Side-chain replacements in a nanobody directed at an acyl carrier protein

The target was an acyl carrier protein from Eubacteriales, a member of a family of small helical proteins that carry growing acyl chains during biosynthesis.

Target sequence: MNDKLLEILDGTIGKQLTVNIAKIGEKDNLFDYGLDSIGFINVVIELEKQYDIFIDEDDLDLDTFNNIEHIRKYVQQKVDEKEL

Starting nanobody sequence: QVQLQESGGGLVQAGGSLRLSCAASERLSDTYVVGWFRQGPGKEREFAAAIYLRGDRTYYADSVKGRFTISRDNDKNTVYLQMNSLKPDDTAVYYCAAIDLSNNGNLYDYIDEGYWGQGTQVTVSS

This is the structural model for those sequences.
């Protein structure tokens, strides 16, 4: 499946995860699968680079910005805002 | 090679404040992330705060969010960690690390193989 977000996550934190990223549910907390705060920072920076977006620091709440579903929706929102 | 020097640690009463400094031996480009990590007695080294120099983006561990503030000087040579409302659990040796994301972009490689300073001891008494 061609999924740009999953490719970015796998390339950024895939080695830290306890299972293959494709086997993690989109609502599952990535911190339960090996993500830590350092990996989280890597993900944020890589998302900004790959999507050419700016991620607001107020939006980087580890209690919510911790699963694929939220990240996907957030990135899509930021990409949509950039195109306006 | 970039060298880092931590300073500003000390003994402080609970509820007090300290400001740590991480001075780099040379100017860091905006592709760098500078992070503060800490290791308390008998604990693993853990992330505390980081700043990505492009846009001064800041990141905090939940345990310090709202109490610690990371910032940098105008020349990007020194990064500060302002620690307020200190608790005994904040007692640790604090280390800074600097990682250039233009080359690899993977903080994990840097942490495992990275350029750690001597650290600065912070002791918070009750």
């Amino acid at each position: 499946m061609n999924d740009k977000l999953l490719e970015i996550l796998d390339g950024t934190i895939g080695k830290q995860l306890t299972v293959n990223i494709a086997k993690i549910g989109e609502k599952d907390n990535l911190f339960d699968y090996g993500l830590d705060s350092i990996g989280f920072i890597n993900v944020v920076i890589e998302l900004e680079k790959q999507y050419d977006i700016f991620i607001d620091e107020d939006d980087l709440d580890l209690d919510t910005f911790n699963n694929i579903e939220h990240i996907r929706k957030y990135v899509q929102q930021k990409v949509d805002e950039k195109e306006l | 090679q970039v060298q880092l020097q931590e300073s500003g640690g000390g003994l402080v009463q609970a509820g007090g404040s300290l400001r740590l400094s991480c001075a780099a031996s040379e100017r860091l480009s905006d592709t760098y992330v500078v992070g503060w990590f800490r290791q308390g007695p008998g604990k693993e080294r853990e992330f505390a705060a980081a700043i990505y120099l492009r846009g001064d983006r800041t990141y905090y561990a939940d345990s310090v969010k709202g109490r610690f503030t990371i910032s940098r000087d105008n020349d990007k040579n020194t990064v500060y960690l302002q620690m307020n409302s200190l608790k005994p659990d904040d007692t640790a040796v604090y280390y800074c690390a600097a990682i250039d994301l233009s080359n690899n972009g993977n903080l994990y490689d840097y942490i495992d193989e990275g350029y750690w300073g001597q650290g600065t001891q912070v002791t918070v008494s009750s």

The site was a largely helical surface running from target D36 to E48, together with Q16 and the stretch from F54 to L62. Residues are numbered sequentially along each chain, not by an antibody scheme. All structures and outcomes here came from computational prediction, and none from an assay. Each design was built on the best one so far, called the reference, and compared with it. The first reference was the starting nanobody, which had no reliably modelled position on the target.

(1) Introduced into the binder, Y52->Q + Y110->W was a predicted improvement for binding. A definite complex emerged, with Q52 in CDR2 resting on target I45 and W110 in CDR3 grazing target I38. With no earlier arrangement to compare, neither replacement could be credited alone. This design became the reference.

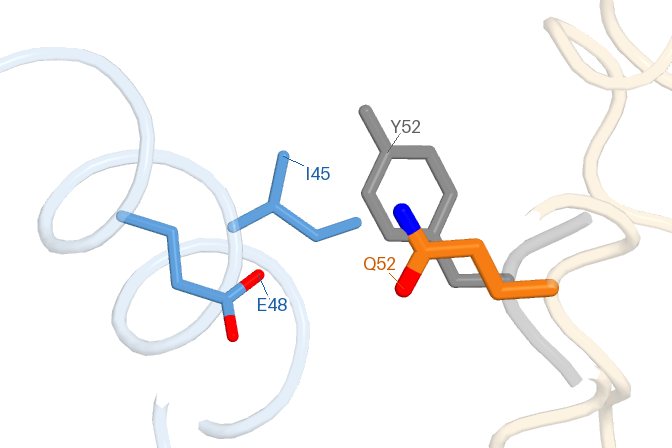
Y52->Q beside target I45 and E48, with the old side chain gray, the new one orange and target residues blue, as in all close-ups. The close-ups each come from a single predicted structure, whose polar contacts are dashed; a bond that most other predictions lack is treated as absent in the text.

(2) T58->Y + L101->V left the predicted stability of the complex about unchanged. In CDR2, Y58 lay against target E57, which threonine had only brushed. In CDR3, V101 sat more firmly on target I45 than leucine had, and its backbone hydrogen-bonded to target K49. Binder Q52 gained a hydrogen bond to target E48, while binder R57 traded its packing on target F54 for V44. The added contacts brought no net benefit, and the reference stood.

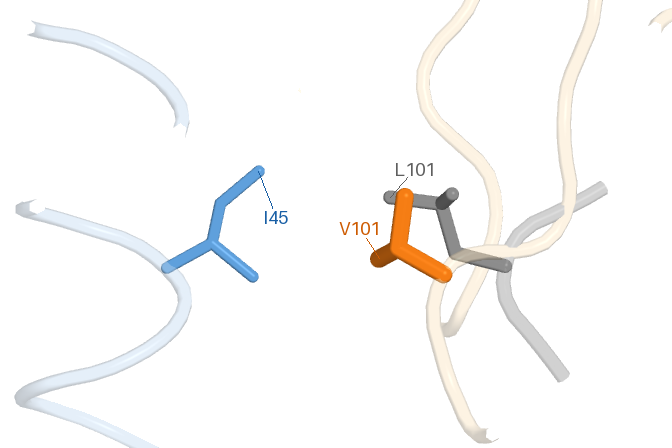
L101->V next to target I45.

(3) Given R57->Y + Y108->F, the binder was expected to bind far worse. In the reference, R57 of CDR2 formed a salt bridge with target E48, lay against F54 and E57, and hydrogen-bonded to the I55 backbone. Y108 of CDR3 packed against target Q16, I38 and G39, and hydrogen-bonded to D36 and the G39 backbone. The replacements kept bulk but removed a positive charge and a hydroxyl, and either loss might explain why no reliable complex was found.

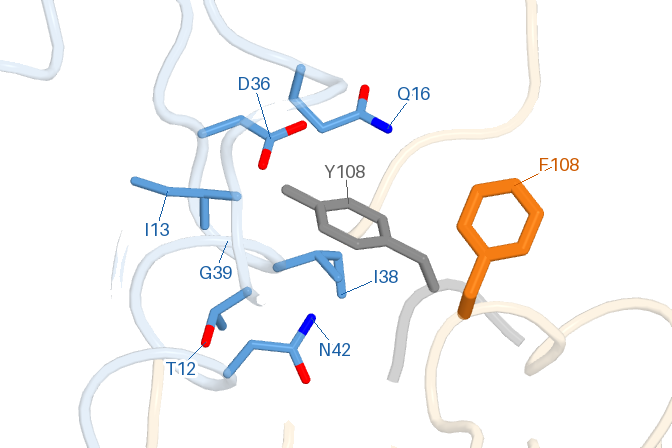
Y108->F laid onto the earlier design's pose, among target Q16, D36, I38 and G39.

(4) The combination Q52->V + R57->M + Y59->M + N106->S was predicted to reduce affinity. Besides altering Q52 and the charged R57, it removed the CDR2 ring of Y59 from target I41 and V44, and shortened the CDR3 residue N106, which had hydrogen-bonded to target N42. The binder could no longer be placed with confidence, and no single cause could be separated out.

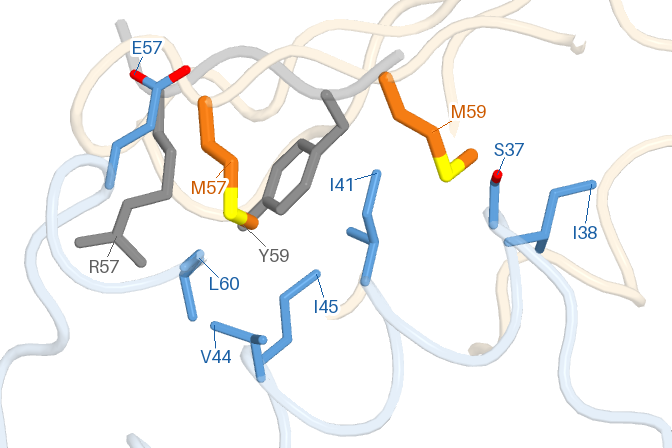
R57->M + Y59->M near target I41, V44, I45 and E57.

(5) With N106->K + W110->R, the modelled binder was likely far looser than the reference and had no settled position. Both CDR3 sites became long and cationic, replacing the amide bonded to target N42 and the ring at the edge of target I38. Although the target is acidic overall, these neighbours are uncharged and probably offered the new charges little compensation.

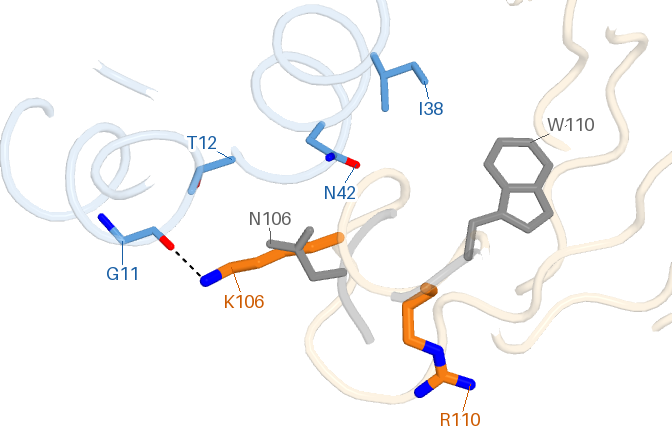
N106->K + W110->R near target T12, I38 and N42.

(6) After A50->L + Y108->W, the binder was predicted to hold the target more loosely, and its placement became uncertain. A50 in CDR2 had made no steady contact, so leucine may have crowded the binder's own structure. Tryptophan at 108 was larger than tyrosine and lacked its hydroxyl, a plausible obstacle to hydrogen bonding near target D36 and G39.

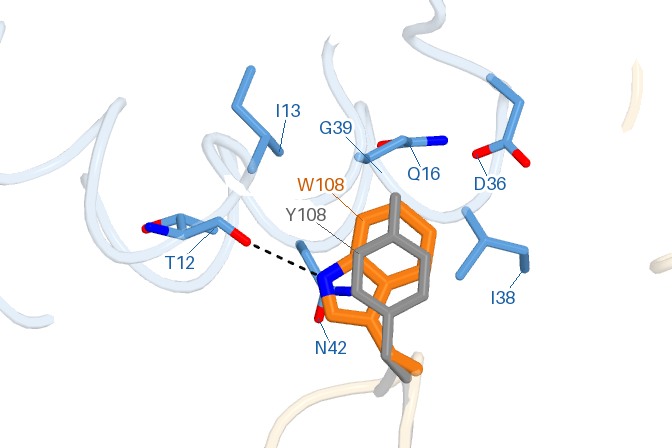
Y108->W among target Q16, D36, I38 and G39.

(7) Y108->W + W110->F was a predicted setback for binding, again without a dependable complex. Binder W110 had only skimmed target I38, whereas Y108 had been closely engaged. A second decline with W108 suggested that it fitted the tyrosine's site poorly, although the smaller ring at 110 may have contributed.

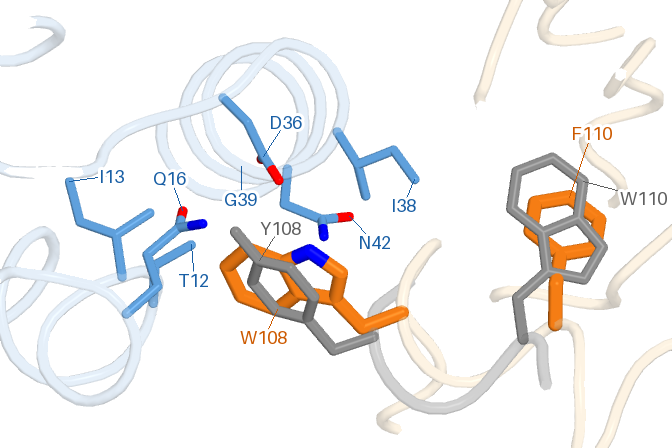
Y108->W + W110->F near target Q16, D36, I38 and G39.

(8) T58->Y + N106->R destabilized the modelled complex, leaving no trustworthy arrangement. Binder Y58, at the position beside target E57, had been tolerated in design 2, albeit with a different partner. Suspicion therefore fell on R106, which, like lysine earlier, put a long charged chain where a compact amide had met target N42.

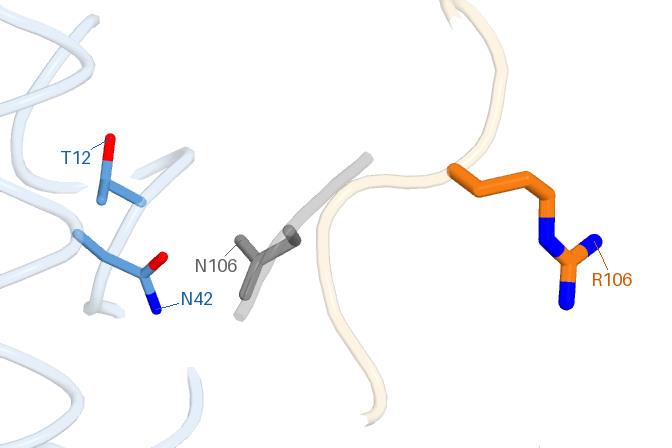
N106->R laid onto the earlier design's pose, near target T12 and N42.

(9) A binder carrying A50->Y + R57->N + N104->G was expected to bind far worse and could not be positioned reliably. Asparagine at 57 had neither the charge to pair with target E48 nor arginine's reach. The design also put a large ring at the non-contacting position 50 and a flexible glycine in CDR3, where N104 had brushed target K49. Any of these could have contributed.

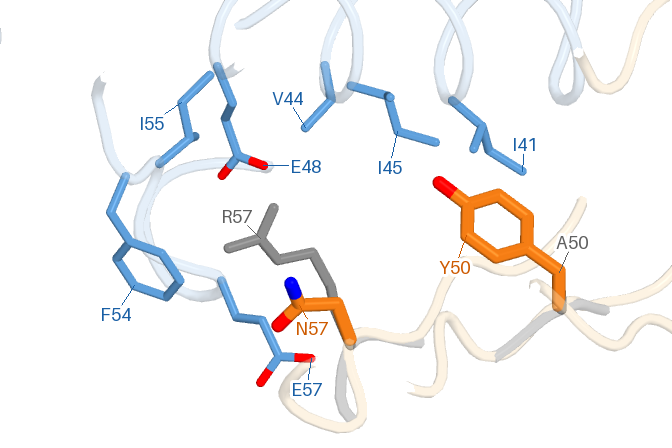
R57->N + A50->Y laid onto the earlier design's pose, near target I45, E48, F54 and E57.

(10) R57->A + Y59->D + Y108->F was computed to be strongly affinity-reducing, with no convincing complex. The binder lost both its salt bridge to target E48 and its hydroxyl near D36. In addition, a carboxylate replaced the ring on target I41 and V44, a hydrophobic surface generally ill suited to a charge.

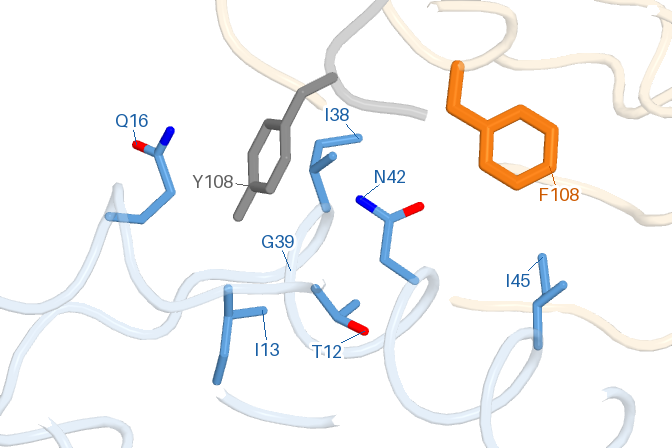
Y108->F laid onto the earlier design's pose, near target Q16, I38, G39 and N42.

(11) Y59->G + L101->W + N106->A gave a binder predicted to be looser than the reference, its position unresolved. Glycine left no side chain to cover target I41 and V44, and alanine could not keep the side-chain hydrogen bond to N42. Tryptophan added considerable bulk where binder L101 had lightly touched target I45. Lost packing and crowding were both plausible causes.

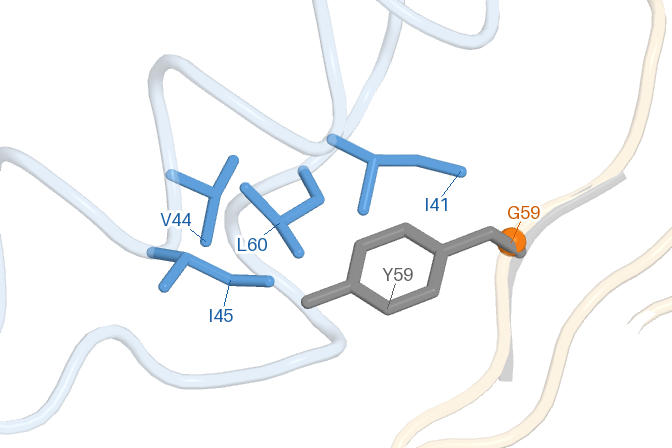
Y59->G laid onto the earlier design's pose, beside target I41, V44, I45 and L60.

(12) After R57->M + N104->Q + Y108->M, the predicted hold on the target was far weaker, and no firm placement remained. Glutamine at 104 was a conservative change at a marginal contact with target K49. The methionines seemed likelier causes, since they offered hydrophobic surface but could not reproduce the polar bonds of binder R57 and Y108.

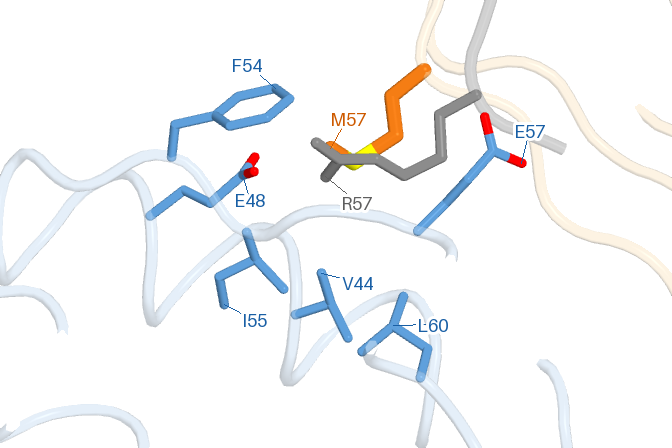
R57->M near target E48, F54, I55 and E57.

(13) L107->A + Y108->R was a neutral change for predicted binding. Binder L107 had packed on target I41 and N42, with a backbone hydrogen bond to N42, whereas alanine merely grazed T12. R108 left the tyrosine's site, made its own backbone bond to N42 and formed a salt bridge with target E46, though close to the like charge of K49. Binder Y59 gained packing on target L60. A different arrangement apparently compensated for the lost tyrosine, but the reference was retained.

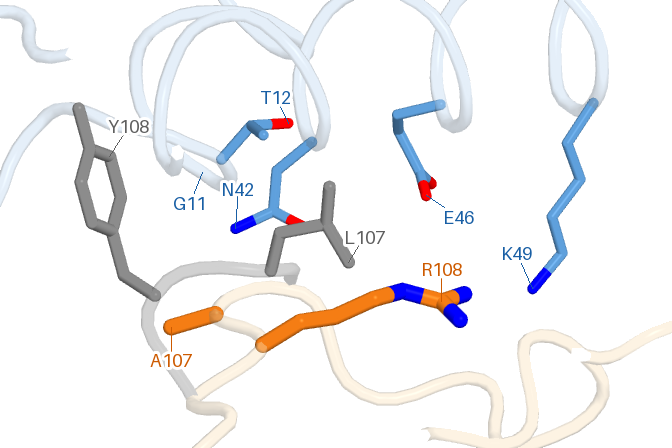
Y108->R + L107->A, with the old binder laid onto the new pose, near target T12, N42, E46 and K49.

(14) G55->N + S102->A stabilized the predicted complex. In CDR2, N55 came lightly against target E48 and F54, where glycine had made no steady contact. Position 102 in CDR3 stayed clear of the target as either residue. The new contact may have helped, but it was faint and not tested alone. Both replacements entered the reference.

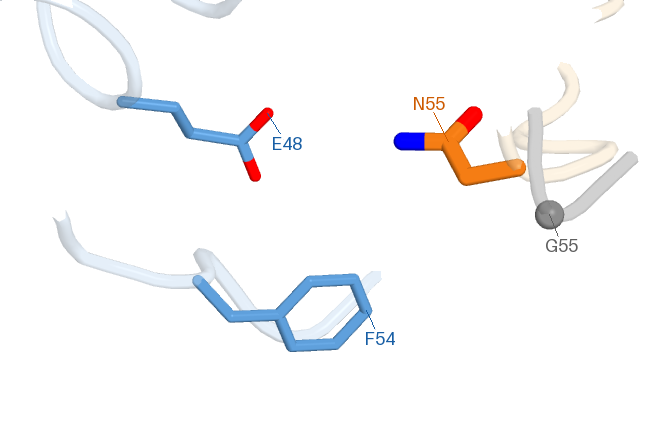
G55->N beside target E48 and F54.

(15) Given A102->S + W110->F + I111->F, all in CDR3, the binder was expected to bind worse. W110 by now packed against target I38, and the smaller phenylalanine lost that contact, the most evident explanation. Positions 102 and 111 made no steady contact before or after. New packing of binder N55 on target F54, and of binder L107 on target I45, did not make up the difference, and the design was set aside.

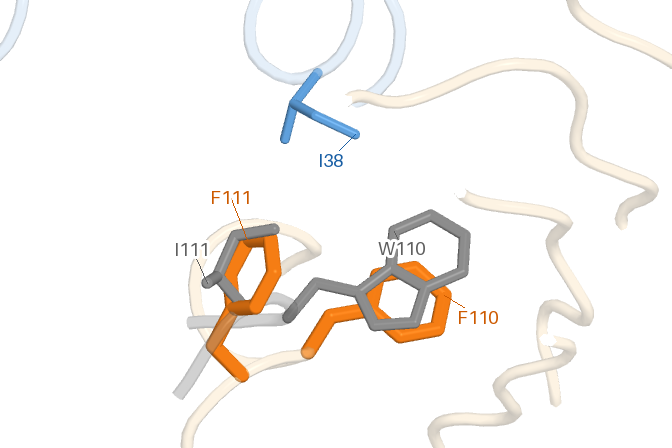
W110->F + I111->F near target I38.

(16) V33->I + A102->S + G105->S + I111->Y was predicted to enhance affinity. In CDR3, S105 made a backbone hydrogen bond to target N42, which glycine had only brushed, and Y111 newly reached the edge of target I38. The faint CDR1 contact at 33 moved from target I45 to I41, while the restored S102 remained out of contact. Binder Y108 added packing on target D36, and binder N106 lost its bond to N42, suggesting that this particular bond was dispensable. The gain belonged to the group, which was carried forward.

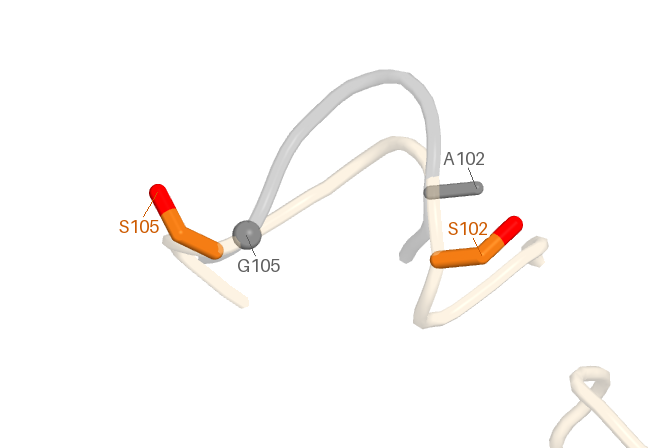
G105->S + A102->S, with no target residue close enough to be drawn.

(17) With R54->S + N103->E + N104->Y, the binder was predicted to be tighter than the reference. Neither position 54 in CDR2 nor 103 and 104 in CDR3 touched the target steadily before or after, so the contacts did not explain the gain. All three replacements were kept.

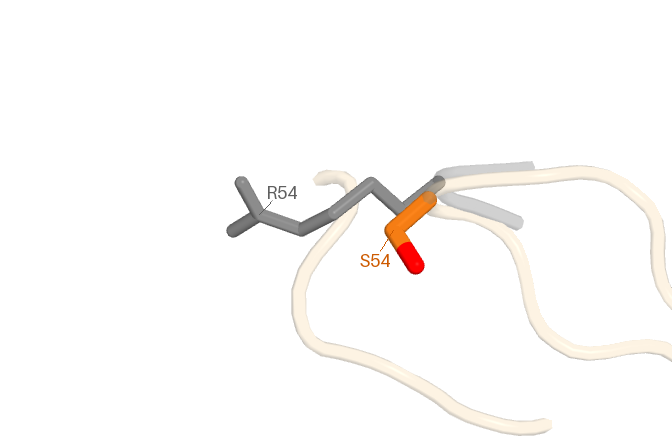
R54->S, with no target residue close enough to be drawn.

Design 17 was the best overall. It was predicted to bind far better than the starting nanobody, although its modelled interface was only moderately certain.

Final sequence: QVQLQESGGGLVQAGGSLRLSCAASERLSDTYIVGWFRQGPGKEREFAAAIQLSNDRTYYADSVKGRFTISRDNDKNTVYLQMNSLKPDDTAVYYCAAIDLSEYSNLYDWYDEGYWGQGTQVTVSS

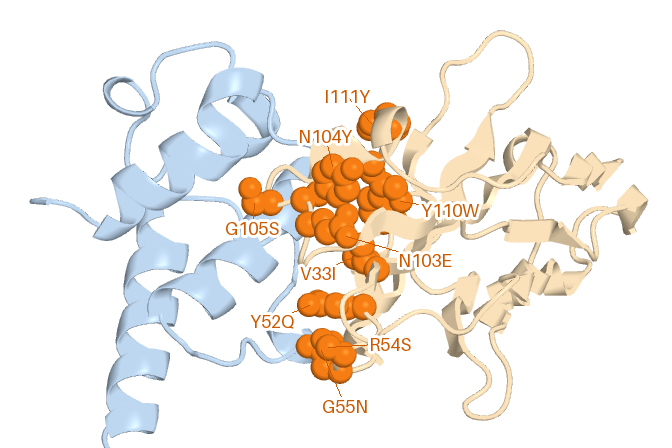
The final complex, with the target pale blue, the binder pale orange and side chains that differ from the start as orange spheres.

The predictions favored a binder that covered the target's hydrophobic helix face and secured its edges with polar bonds. Target I38 was surrounded by binder F37 and F47 of the framework and by L107, Y108, W110 and Y111 of CDR3, with tryptophan apparently preferable to phenylalanine at 110. Binder Y59 covered target I41 and V44, while Q52 and L101 rested on I45. Target N42 was held through the backbone of binder S105 and L107. At one edge, the favored residue was arginine at 57, pairing with target E48, lying against F54 and bonding to the I55 backbone, with binder T58 hydrogen-bonded to E57. At the other, it was tyrosine at 108, combining a ring against target Q16 and I38 with hydrogen bonds to D36 and G39.

The predictions disfavored uncharged residues at binder position 57, loss of the ring at 59, bulk at 50, long cationic chains at 106, and phenylalanine, tryptophan or methionine at 108, where arginine broke even only in a rearranged interface. Because every design combined several replacements, these preferences remain inferences from recurring patterns.